Mutating an antibody Fv against an archaeal DUF7124 domain-containing protein

The surface this Fv covered on its target, an archaeal DUF7124 domain-containing protein, was built mostly from helices, with a few neighbouring loops. It was rich in acidic side chains, interspersed with arginines and a patch of aromatic and aliphatic residues. All the structures and binding outcomes described here were predicted by computation, and none was measured.

Target sequence: MSASDDETGRVTLAFSLAAVERLENPTAAFEDAQTWSRAVGLIDDDTDRIERLVEQHDLRQDFDLQGRDRWLTLDEVRETTSTPRHVYVGASDDDMRVSTMFDWEYVRVTEAAEKADWAVAEPSESGVLARLLSAVRSLFR

Starting Fv: VH: QVQLVQSGAEVKKPGASVKVSCKAFGYTFTNYLMHWVRQAPGQGLEWVGWIFPNSGRTRYAQKFQGRVTMTRDTSISTAYMELSRLRSDDTAVYYCARQSTDDSKPAFDYWGQGTMVTVSS VL: DIQMTQSPSSVSASVGDRVTIACQASQSVGSFLNWYQQRPGKAPQLLIYKASNLQSGVPSRFSGSGSGTDFTLTINSLQPEDFATYYCQQIDTAPYTFGGGTKLEIK

Computed backbone of the complex, before any changes:
Amino acid sequence: MSASDDETGRVTLAFSLAAVERLENPTAAFEDAQTWSRAVGLIDDDTDRIERLVEQHDLRQDFDLQGRDRWLTLDEVRETTSTPRHVYVGASDDDMRVSTMFDWEYVRVTEAAEKADWAVAEPSESGVLARLLSAVRSLFR
Amino acid sequence: QVQLVQSGAEVKKPGASVKVSCKAFGYTFTNYLMHWVRQAPGQGLEWVGWIFPNSGRTRYAQKFQGRVTMTRDTSISTAYMELSRLRSDDTAVYYCARQSTDDSKPAFDYWGQGTMVTVSS
Amino acid sequence: DIQMTQSPSSVSASVGDRVTIACQASQSVGSFLNWYQQRPGKAPQLLIYKASNLQSGVPSRFSGSGSGTDFTLTINSLQPEDFATYYCQQIDTAPYTFGGGTKLEIK
Repeated sequence: MSASDDETGRVTLAFSLAAVERLENPTAAFEDAQTWSRAVGLIDDDTDRIERLVEQHDLRQDFDLQGRDRWLTLDEVRETTSTPRHVYVGASDDDMRVSTMFDWEYVRVTEAAEKADWAVAEPSESGVLARLLSAVRSLFR
Repeated sequence: QVQLVQSGAEVKKPGASVKVSCKAFGYTFTNYLMHWVRQAPGQGLEWVGWIFPNSGRTRYAQKFQGRVTMTRDTSISTAYMELSRLRSDDTAVYYCARQSTDDSKPAFDYWGQGTMVTVSS
Repeated sequence: DIQMTQSPSSVSASVGDRVTIACQASQSVGSFLNWYQQRPGKAPQLLIYKASNLQSGVPSRFSGSGSGTDFTLTINSLQPEDFATYYCQQIDTAPYTFGGGTKLEIK
């Protein structure tokens, strides 16, 4: 492939659900990201929730998730795309561990947002509360 | 029922190579990592590496890099580990072990029965 | 590489005793810590995953706790079948290193 033909995008960029939920305006962030990325979208386990989020915010989604666990999608995309960089934007230790297992560069959403000038919001109160309630219930199981 | 069945014991001379197989039953072979772990007689457990059968992607512990090769044959749901330039301190039981792609359970939930590899002059 | 240090290396105990085994990582592994039981001549078996979650089929007398660098496996009412060697394993960062093991012997 000629290097001059590949100047439209050097990054395959994927976000976790948790990362997108940290963005104050995910629509604006994805619109910005697609100007410098060959592929943009979400890769995570809850594919139904991804579909709802993509529809709600009209987000670009270049990845065919097929209802699969994110490991399969991360592995397949890493093998089948030729961009110099594969970047996974995440928000948790689980996000970092999984992405680096499959040779994606991990970037924390707060760091990506700082570099790209995307606004970041605090996690929603309902999301924080739900995580706290889940943790409390696991203690009494 | 999930089961991992390994090839039989091997006796090798220093400098030789050994190839151990691990046949998977009862699950979708390509959807789970396969790890290899060894245990020298009377010693603890040592991680050797993993293969993801979906793509054939591998990761090896640095101490085995250049001597170990992990492969698979998805048509028979079998993983392989080959260790070359064997030394007497490679004498160990070699286990295959499965890891789920479920991020909430990052653990080796099923293990093969082990394959004894003895390296002696 | 992340070093995993188990203590004690062996312990003698009686049926009915409470036994505690410690595991220490040389750097934080978050909650990515598993415990395995190995009976003589057998492959290891998963007991606890992600620090504190009990594997299906494992008796409730086993429990795990800890995060970061310090982890504990507890057996609350030791049974005859619990005399085995126990290993911790970090699964945060490859190589996925194991502790040196703790051999639990009948007194």

Residues are numbered sequentially along each chain, not by an antibody scheme. Binder residues carry the prefix VH or VL, and all others belong to the target.

In the starting model, VH L33, VH W50 and VH F52 together covered W71, L72, M101 and F102, while VH R57 and VH R59 reached for nearby carboxylates. CDR-H3 lay against D69, R70 and W71, and the light chain met D93, D94 and R97. Each trial was made from, and compared with, the best design so far, the incumbent.

1. VH R57G made the modelled interaction far weaker. This CDR-H2 arginine had formed salt bridges with target D75, E79 and D103 and rested against R78 and F102. With glycine there, the complex could not be placed with confidence, so there were no new contacts to read. Removing a long, positive side chain from an acidic cluster was the likely cause. The starting design remained the incumbent.

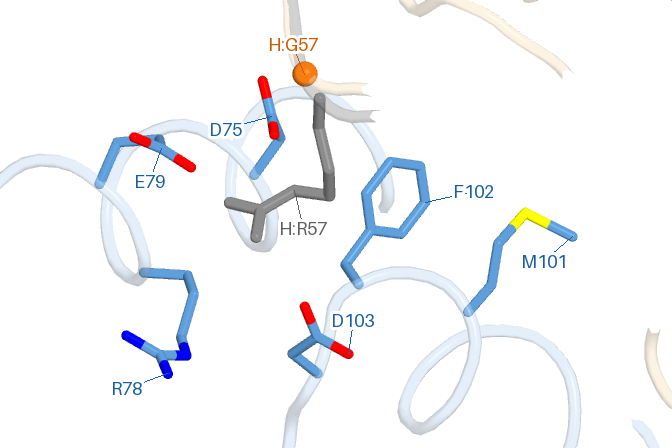
VH R57G near target D75, E79, F102 and D103, with the old side chain in gray, the new residue in orange and target residues in blue. Here and below, any dashes link polar atoms that lie close in one sampled model; only those that persist from model to model count as bonds in the text.

2. VH N31D, in CDR-H1, left the modelled interaction about the same and was not kept. The asparagine only grazed L72, and so did the aspartate. The two are similar in size, and the added charge found no partner.

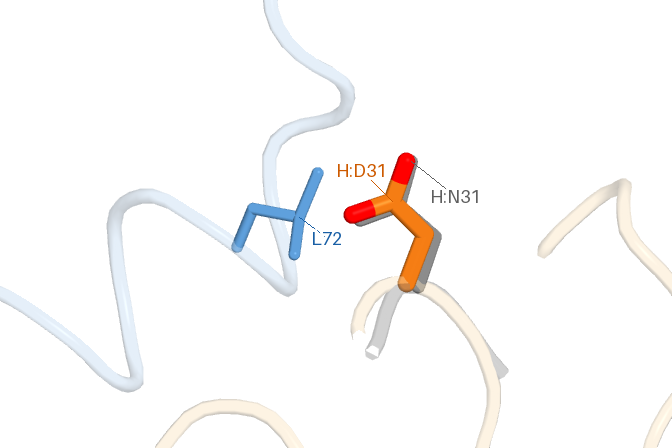
VH N31D beside target L72.

3. With VH R59S, the modelled interaction hardly changed. The CDR-H2 arginine had made a hydrogen bond to the M101 backbone and a salt bridge with target D103, whereas serine made no lasting contact. The contacts alone did not explain why this loss was tolerated, though exposed salt bridges often contribute little. The incumbent kept its arginine.

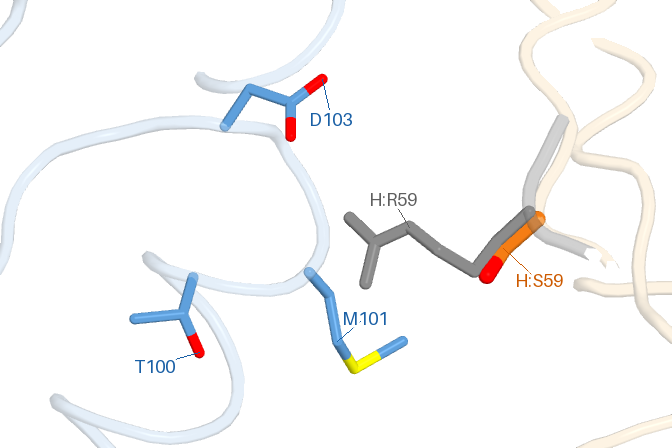
VH R59S with target T100, M101 and D103.

4. VL G30F strengthened the modelled interaction and became the incumbent. Glycine at this CDR-L1 position had made no steady contact, but the phenylalanine ring lay against D93 and M96. Methionine is a good partner for an aromatic ring, and covering this unused surface probably accounted for the gain. Elsewhere, the packing of VH R57 shifted from F102 to E79.

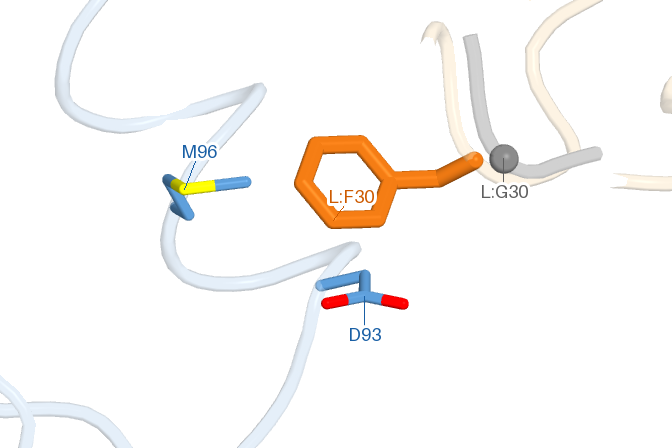
VL G30F alongside target D93 and M96.

5. The modelled interaction was essentially unaffected by VL L54V, which was dropped. Neither leucine nor valine at this CDR-L2 position held a contact with the target. VH R57 lost its packing and salt bridge with E79 in this model, which suggested that this particular pairing was dispensable.

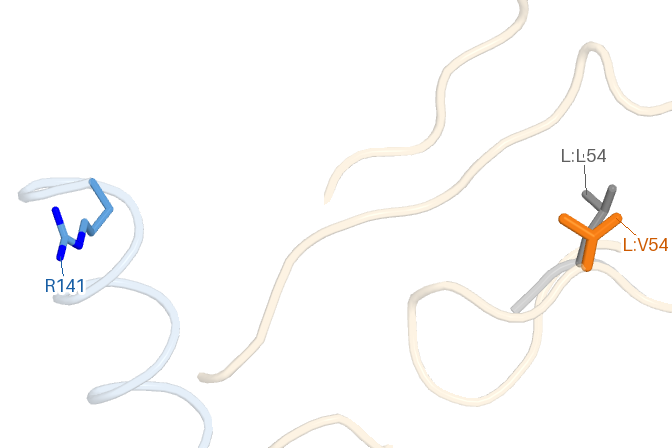
VL L54V, shown with target R141.

6. VH Q99E gave a stronger modelled interaction and was carried forward with VL G30F. The CDR-H3 glutamine had rested on W71. Glutamate, of nearly the same shape, preserved that contact and added a salt bridge to R97, the probable source of the improvement. VH R57 meanwhile stopped packing against E79.

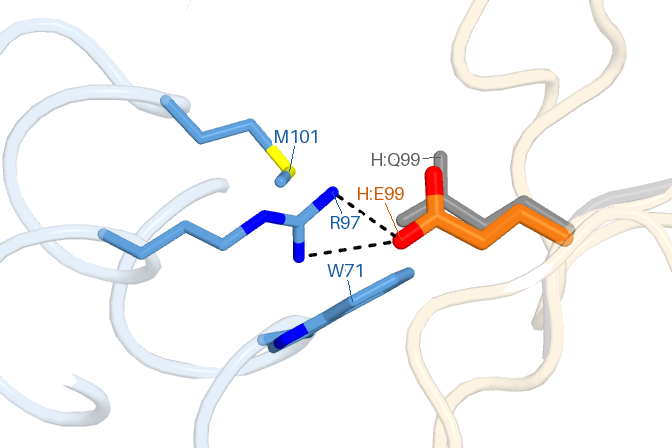
VH Q99E among target W71, R97 and M101.

7. VH N31D, tried again on the new incumbent, made no real difference to the modelled interaction. The asparagine now sat against L72, while aspartate only brushed it, and the hydrogen bond from VH N54 to D75 also disappeared. Neither contact appeared to count for much, and the mutation was set aside.

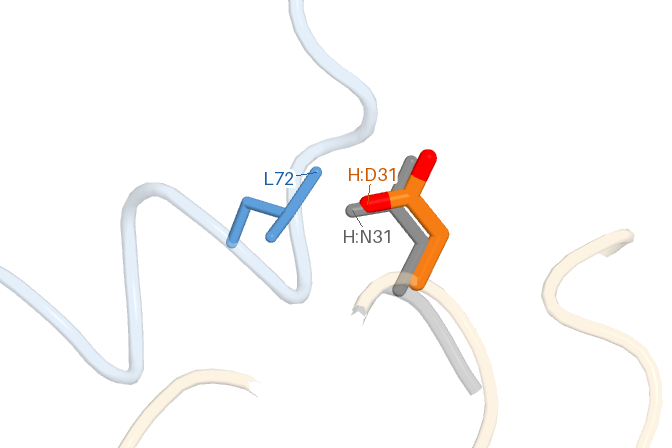
VH N31D and target L72.

8. After VH D103S, the modelled interaction stayed level and the incumbent stood. The CDR-H3 aspartate had mixed surroundings: a salt bridge to R70 and a hydrogen bond to W71, but also the like charge of D45 close by. Serine hydrogen-bonded to D45 and R70, so relief from repulsion may have offset the lost bridge. In addition, VH P106 came against R97, and VH N54 let go of its hydrogen bond to D75.

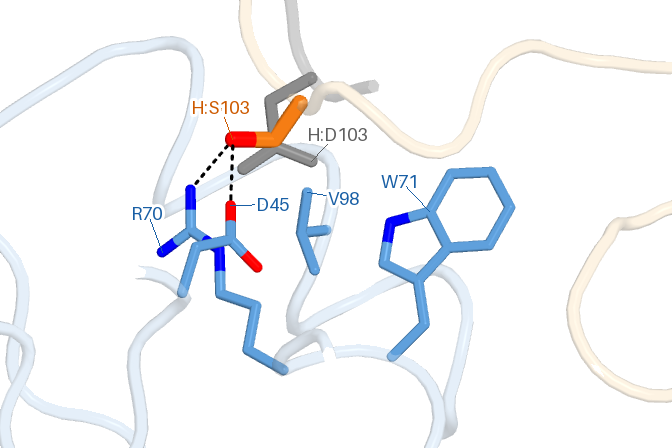
VH D103S with target D45, R70, W71 and V98.

9. The double mutation VH N54A/T101K made the modelled interaction stronger, and both changes entered the incumbent. In CDR-H2, alanine gave up the asparagine's packing on L72 and hydrogen bond to D75, scarcely reaching either. In CDR-H3, lysine replaced the threonine's hydrogen bond to D69 with a salt bridge and lay along both D69 and W71. VH D103 lost its hydrogen bond to W71. The new charge pair was a plausible explanation, but neither mutation was tested alone.

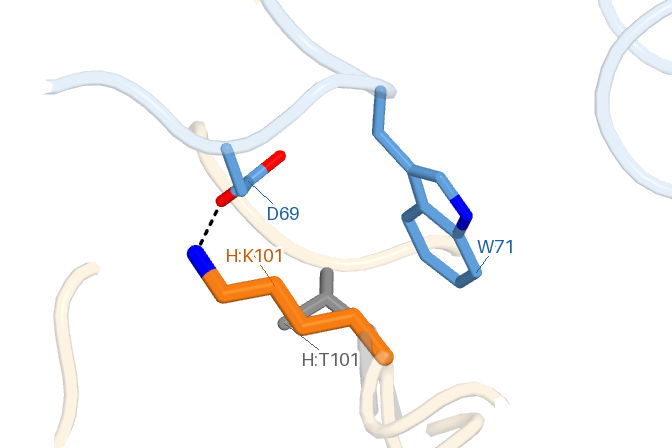
VH T101K next to target D69 and W71.

10. VH E99D/D103Y weakened the modelled interaction sharply and was discarded. The shorter VH D99 still touched W71 but no longer bridged to R97. VH Y103 spread across D45, R70, W71 and V98 and hydrogen-bonded to the W71 backbone, at the price of the R70 salt bridge. VH N31 also lost its packing on L72. The extra packing apparently could not replace CDR-H3's pairing with the target arginines, although the bulk of the tyrosine may itself have been a problem.

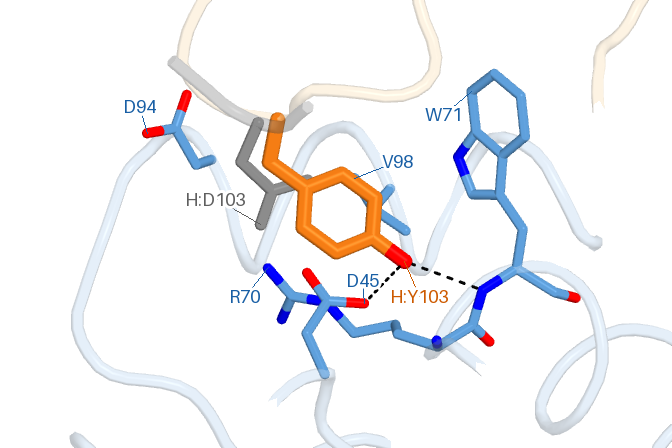
VH D103Y amid target D45, R70, W71, D94 and V98.

11. The modelled interaction became weaker with VH W50I, so the tryptophan stayed. Its broad ring, in CDR-H2, had lain against M101, whereas isoleucine made no consistent contact. VH N31 also slipped off L72, while VH D103 gained a hydrogen bond to W71 and packing on V98. The loss of cover over M101 may have been responsible, at least with the rest of this loop unchanged.

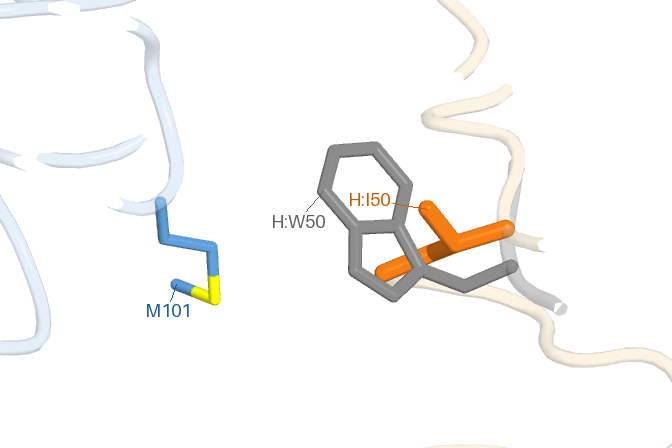
VH W50I beside target M101.

12. VH A54G/R57Y produced a weaker modelled interaction and was not adopted. Tyrosine lay against D75, R78 and F102 and hydrogen-bonded to target D103, but the arginine's salt bridges and its bond to the D75 backbone were gone. Glycine kept only a glancing contact with L72. Packing was also lost between VH N31 and L72, VH F52 and D75, and VL F32 and D94, although VH D103 gained contacts with W71 and V98. The missing positive charge would fit with trial 1, but a more flexible loop could have contributed.

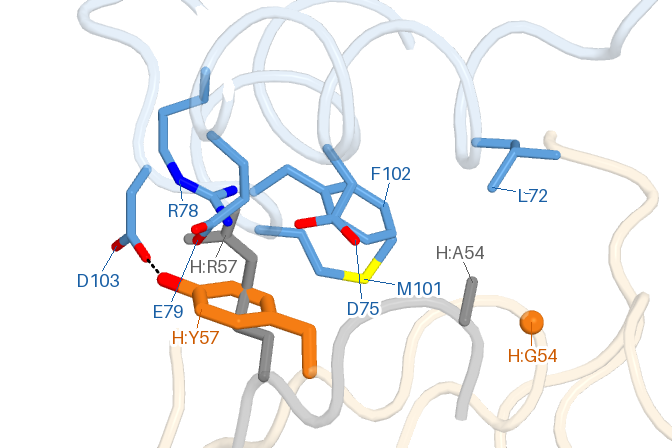
VH A54G/R57Y with target L72, D75, R78, E79, F102 and D103.

13. VL D92V, in CDR-L3, neither strengthened nor weakened the modelled interaction appreciably. Aspartate had only skimmed R97, and valine skimmed M96 and R97, probably burying too little surface to matter. VH R57 regained its packing on E79. The incumbent was retained.

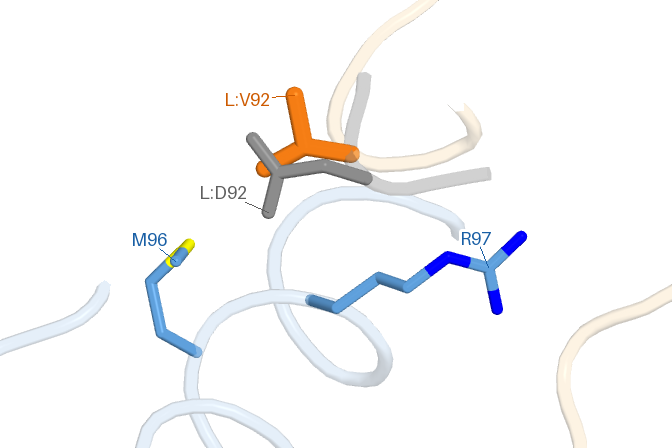
VL D92V near target M96 and R97.

14. With VL F30R/Y96L, the modelled interaction was about as strong as before, and neither mutation was kept. Arginine lost the ring's contact with M96 but stayed against D93 and formed a salt bridge with it. In CDR-L3, leucine gave up the tyrosine's faint contacts with R97 and M101, while VL I91 settled onto R97. Charge pairing may have substituted for aromatic packing, though the two mutations could not be separated.

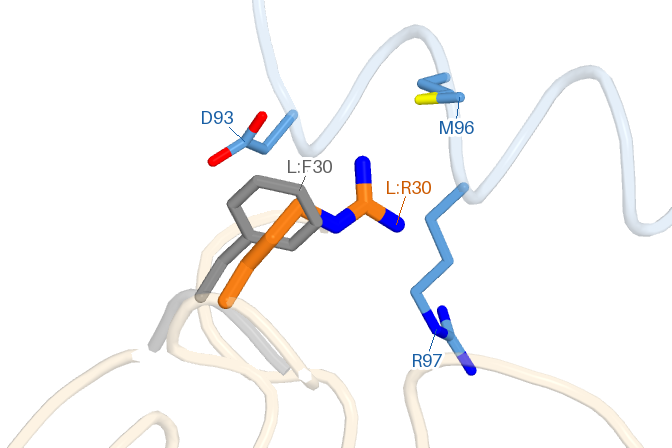
VL F30R with target D93, M96 and R97.

15. VH K101Y weakened the modelled interaction, and the incumbent held. Tyrosine still rested on D69 but lacked the lysine's salt bridge to it and its packing on W71, and VH N31 came away from L72. Lysine seemed to suit this position because it offered both an aliphatic stem for the tryptophan and a charged tip for the aspartate.

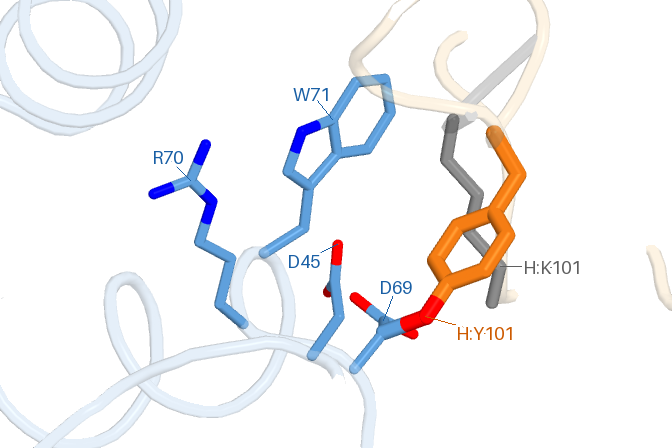
VH K101Y among target D45, D69, R70 and W71.

16. VH W50D/S55R left the modelled interaction roughly where it was and was not carried forward. Aspartate lost the tryptophan's contact with M101, while arginine exchanged the serine's hydrogen bond to D75 for packing on D75 and E76. VH R57 gained packing on E79 but lost its bond to the D75 backbone, and VH D103 picked up W71 and V98. VH R59 lost its salt bridge, and VL F32 its packing on D94. Given trial 11, an extra positive charge near the acidic helix may have compensated for the missing tryptophan, but the contacts did not settle this.

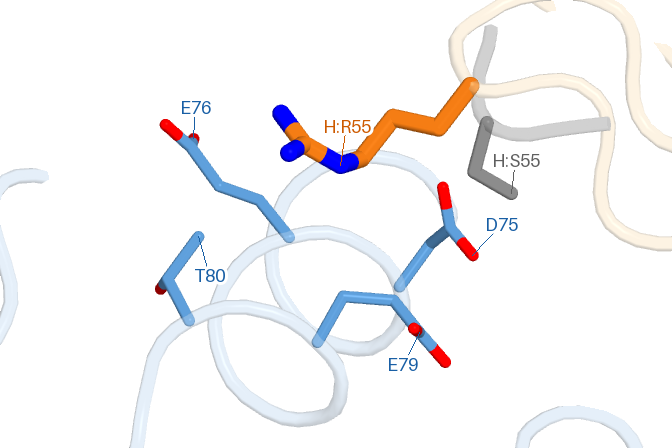
VH S55R alongside target D75, E76, E79 and T80.

The best design overall was the one from trial 9, carrying VH N54A/Q99E/T101K and VL G30F. Its modelled interaction was far stronger than that of the starting Fv, and its interface was predicted with confidence.

Final Fv: VH: QVQLVQSGAEVKKPGASVKVSCKAFGYTFTNYLMHWVRQAPGQGLEWVGWIFPASGRTRYAQKFQGRVTMTRDTSISTAYMELSRLRSDDTAVYYCARESKDDSKPAFDYWGQGTMVTVSS VL: DIQMTQSPSSVSASVGDRVTIACQASQSVFSFLNWYQQRPGKAPQLLIYKASNLQSGVPSRFSGSGSGTDFTLTINSLQPEDFATYYCQQIDTAPYTFGGGTKLEIK

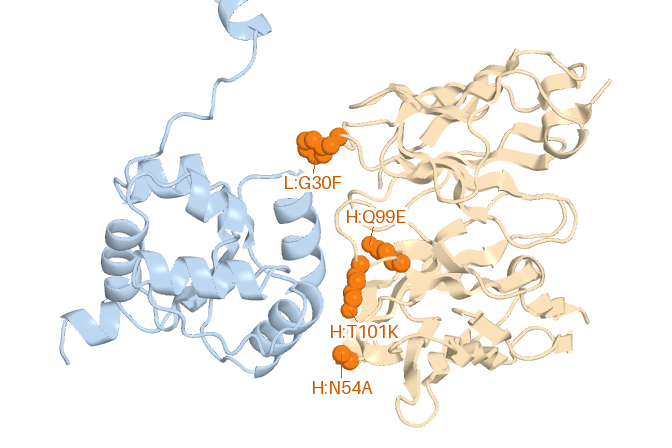
The whole final complex, with the target in pale blue, the binder in pale orange and the side chains that differ from the start as orange spheres.

The predictions favored a binder that matched the target's charges locally, around a hydrophobic centre. VH L33, VH W50 and VH F52 supplied that centre over W71, L72, M101 and F102, although only the tryptophan was tested. Around it, the preferred side chains were long and charged: arginine at VH 57 for target D75, E79 and D103, glutamate at VH 99 for R97, and lysine at VH 101 for D69. At VL 30, phenylalanine reaching D93 and M96 was favored over glycine, and arginine appeared to be tolerated within a double mutation.

The models argued against removing the positive charge at VH 57 or VH 101 and against shrinking VH W50 on its own. They also disfavored shortening VH E99 while placing tyrosine at VH 103, and every variant that exchanged a salt-bridging residue for tyrosine had weaker predicted binding. The single mutations tried at VH 31, VH 59, VL 54 and VL 92, like serine at VH 103, made little difference, so those positions appeared to offer some freedom.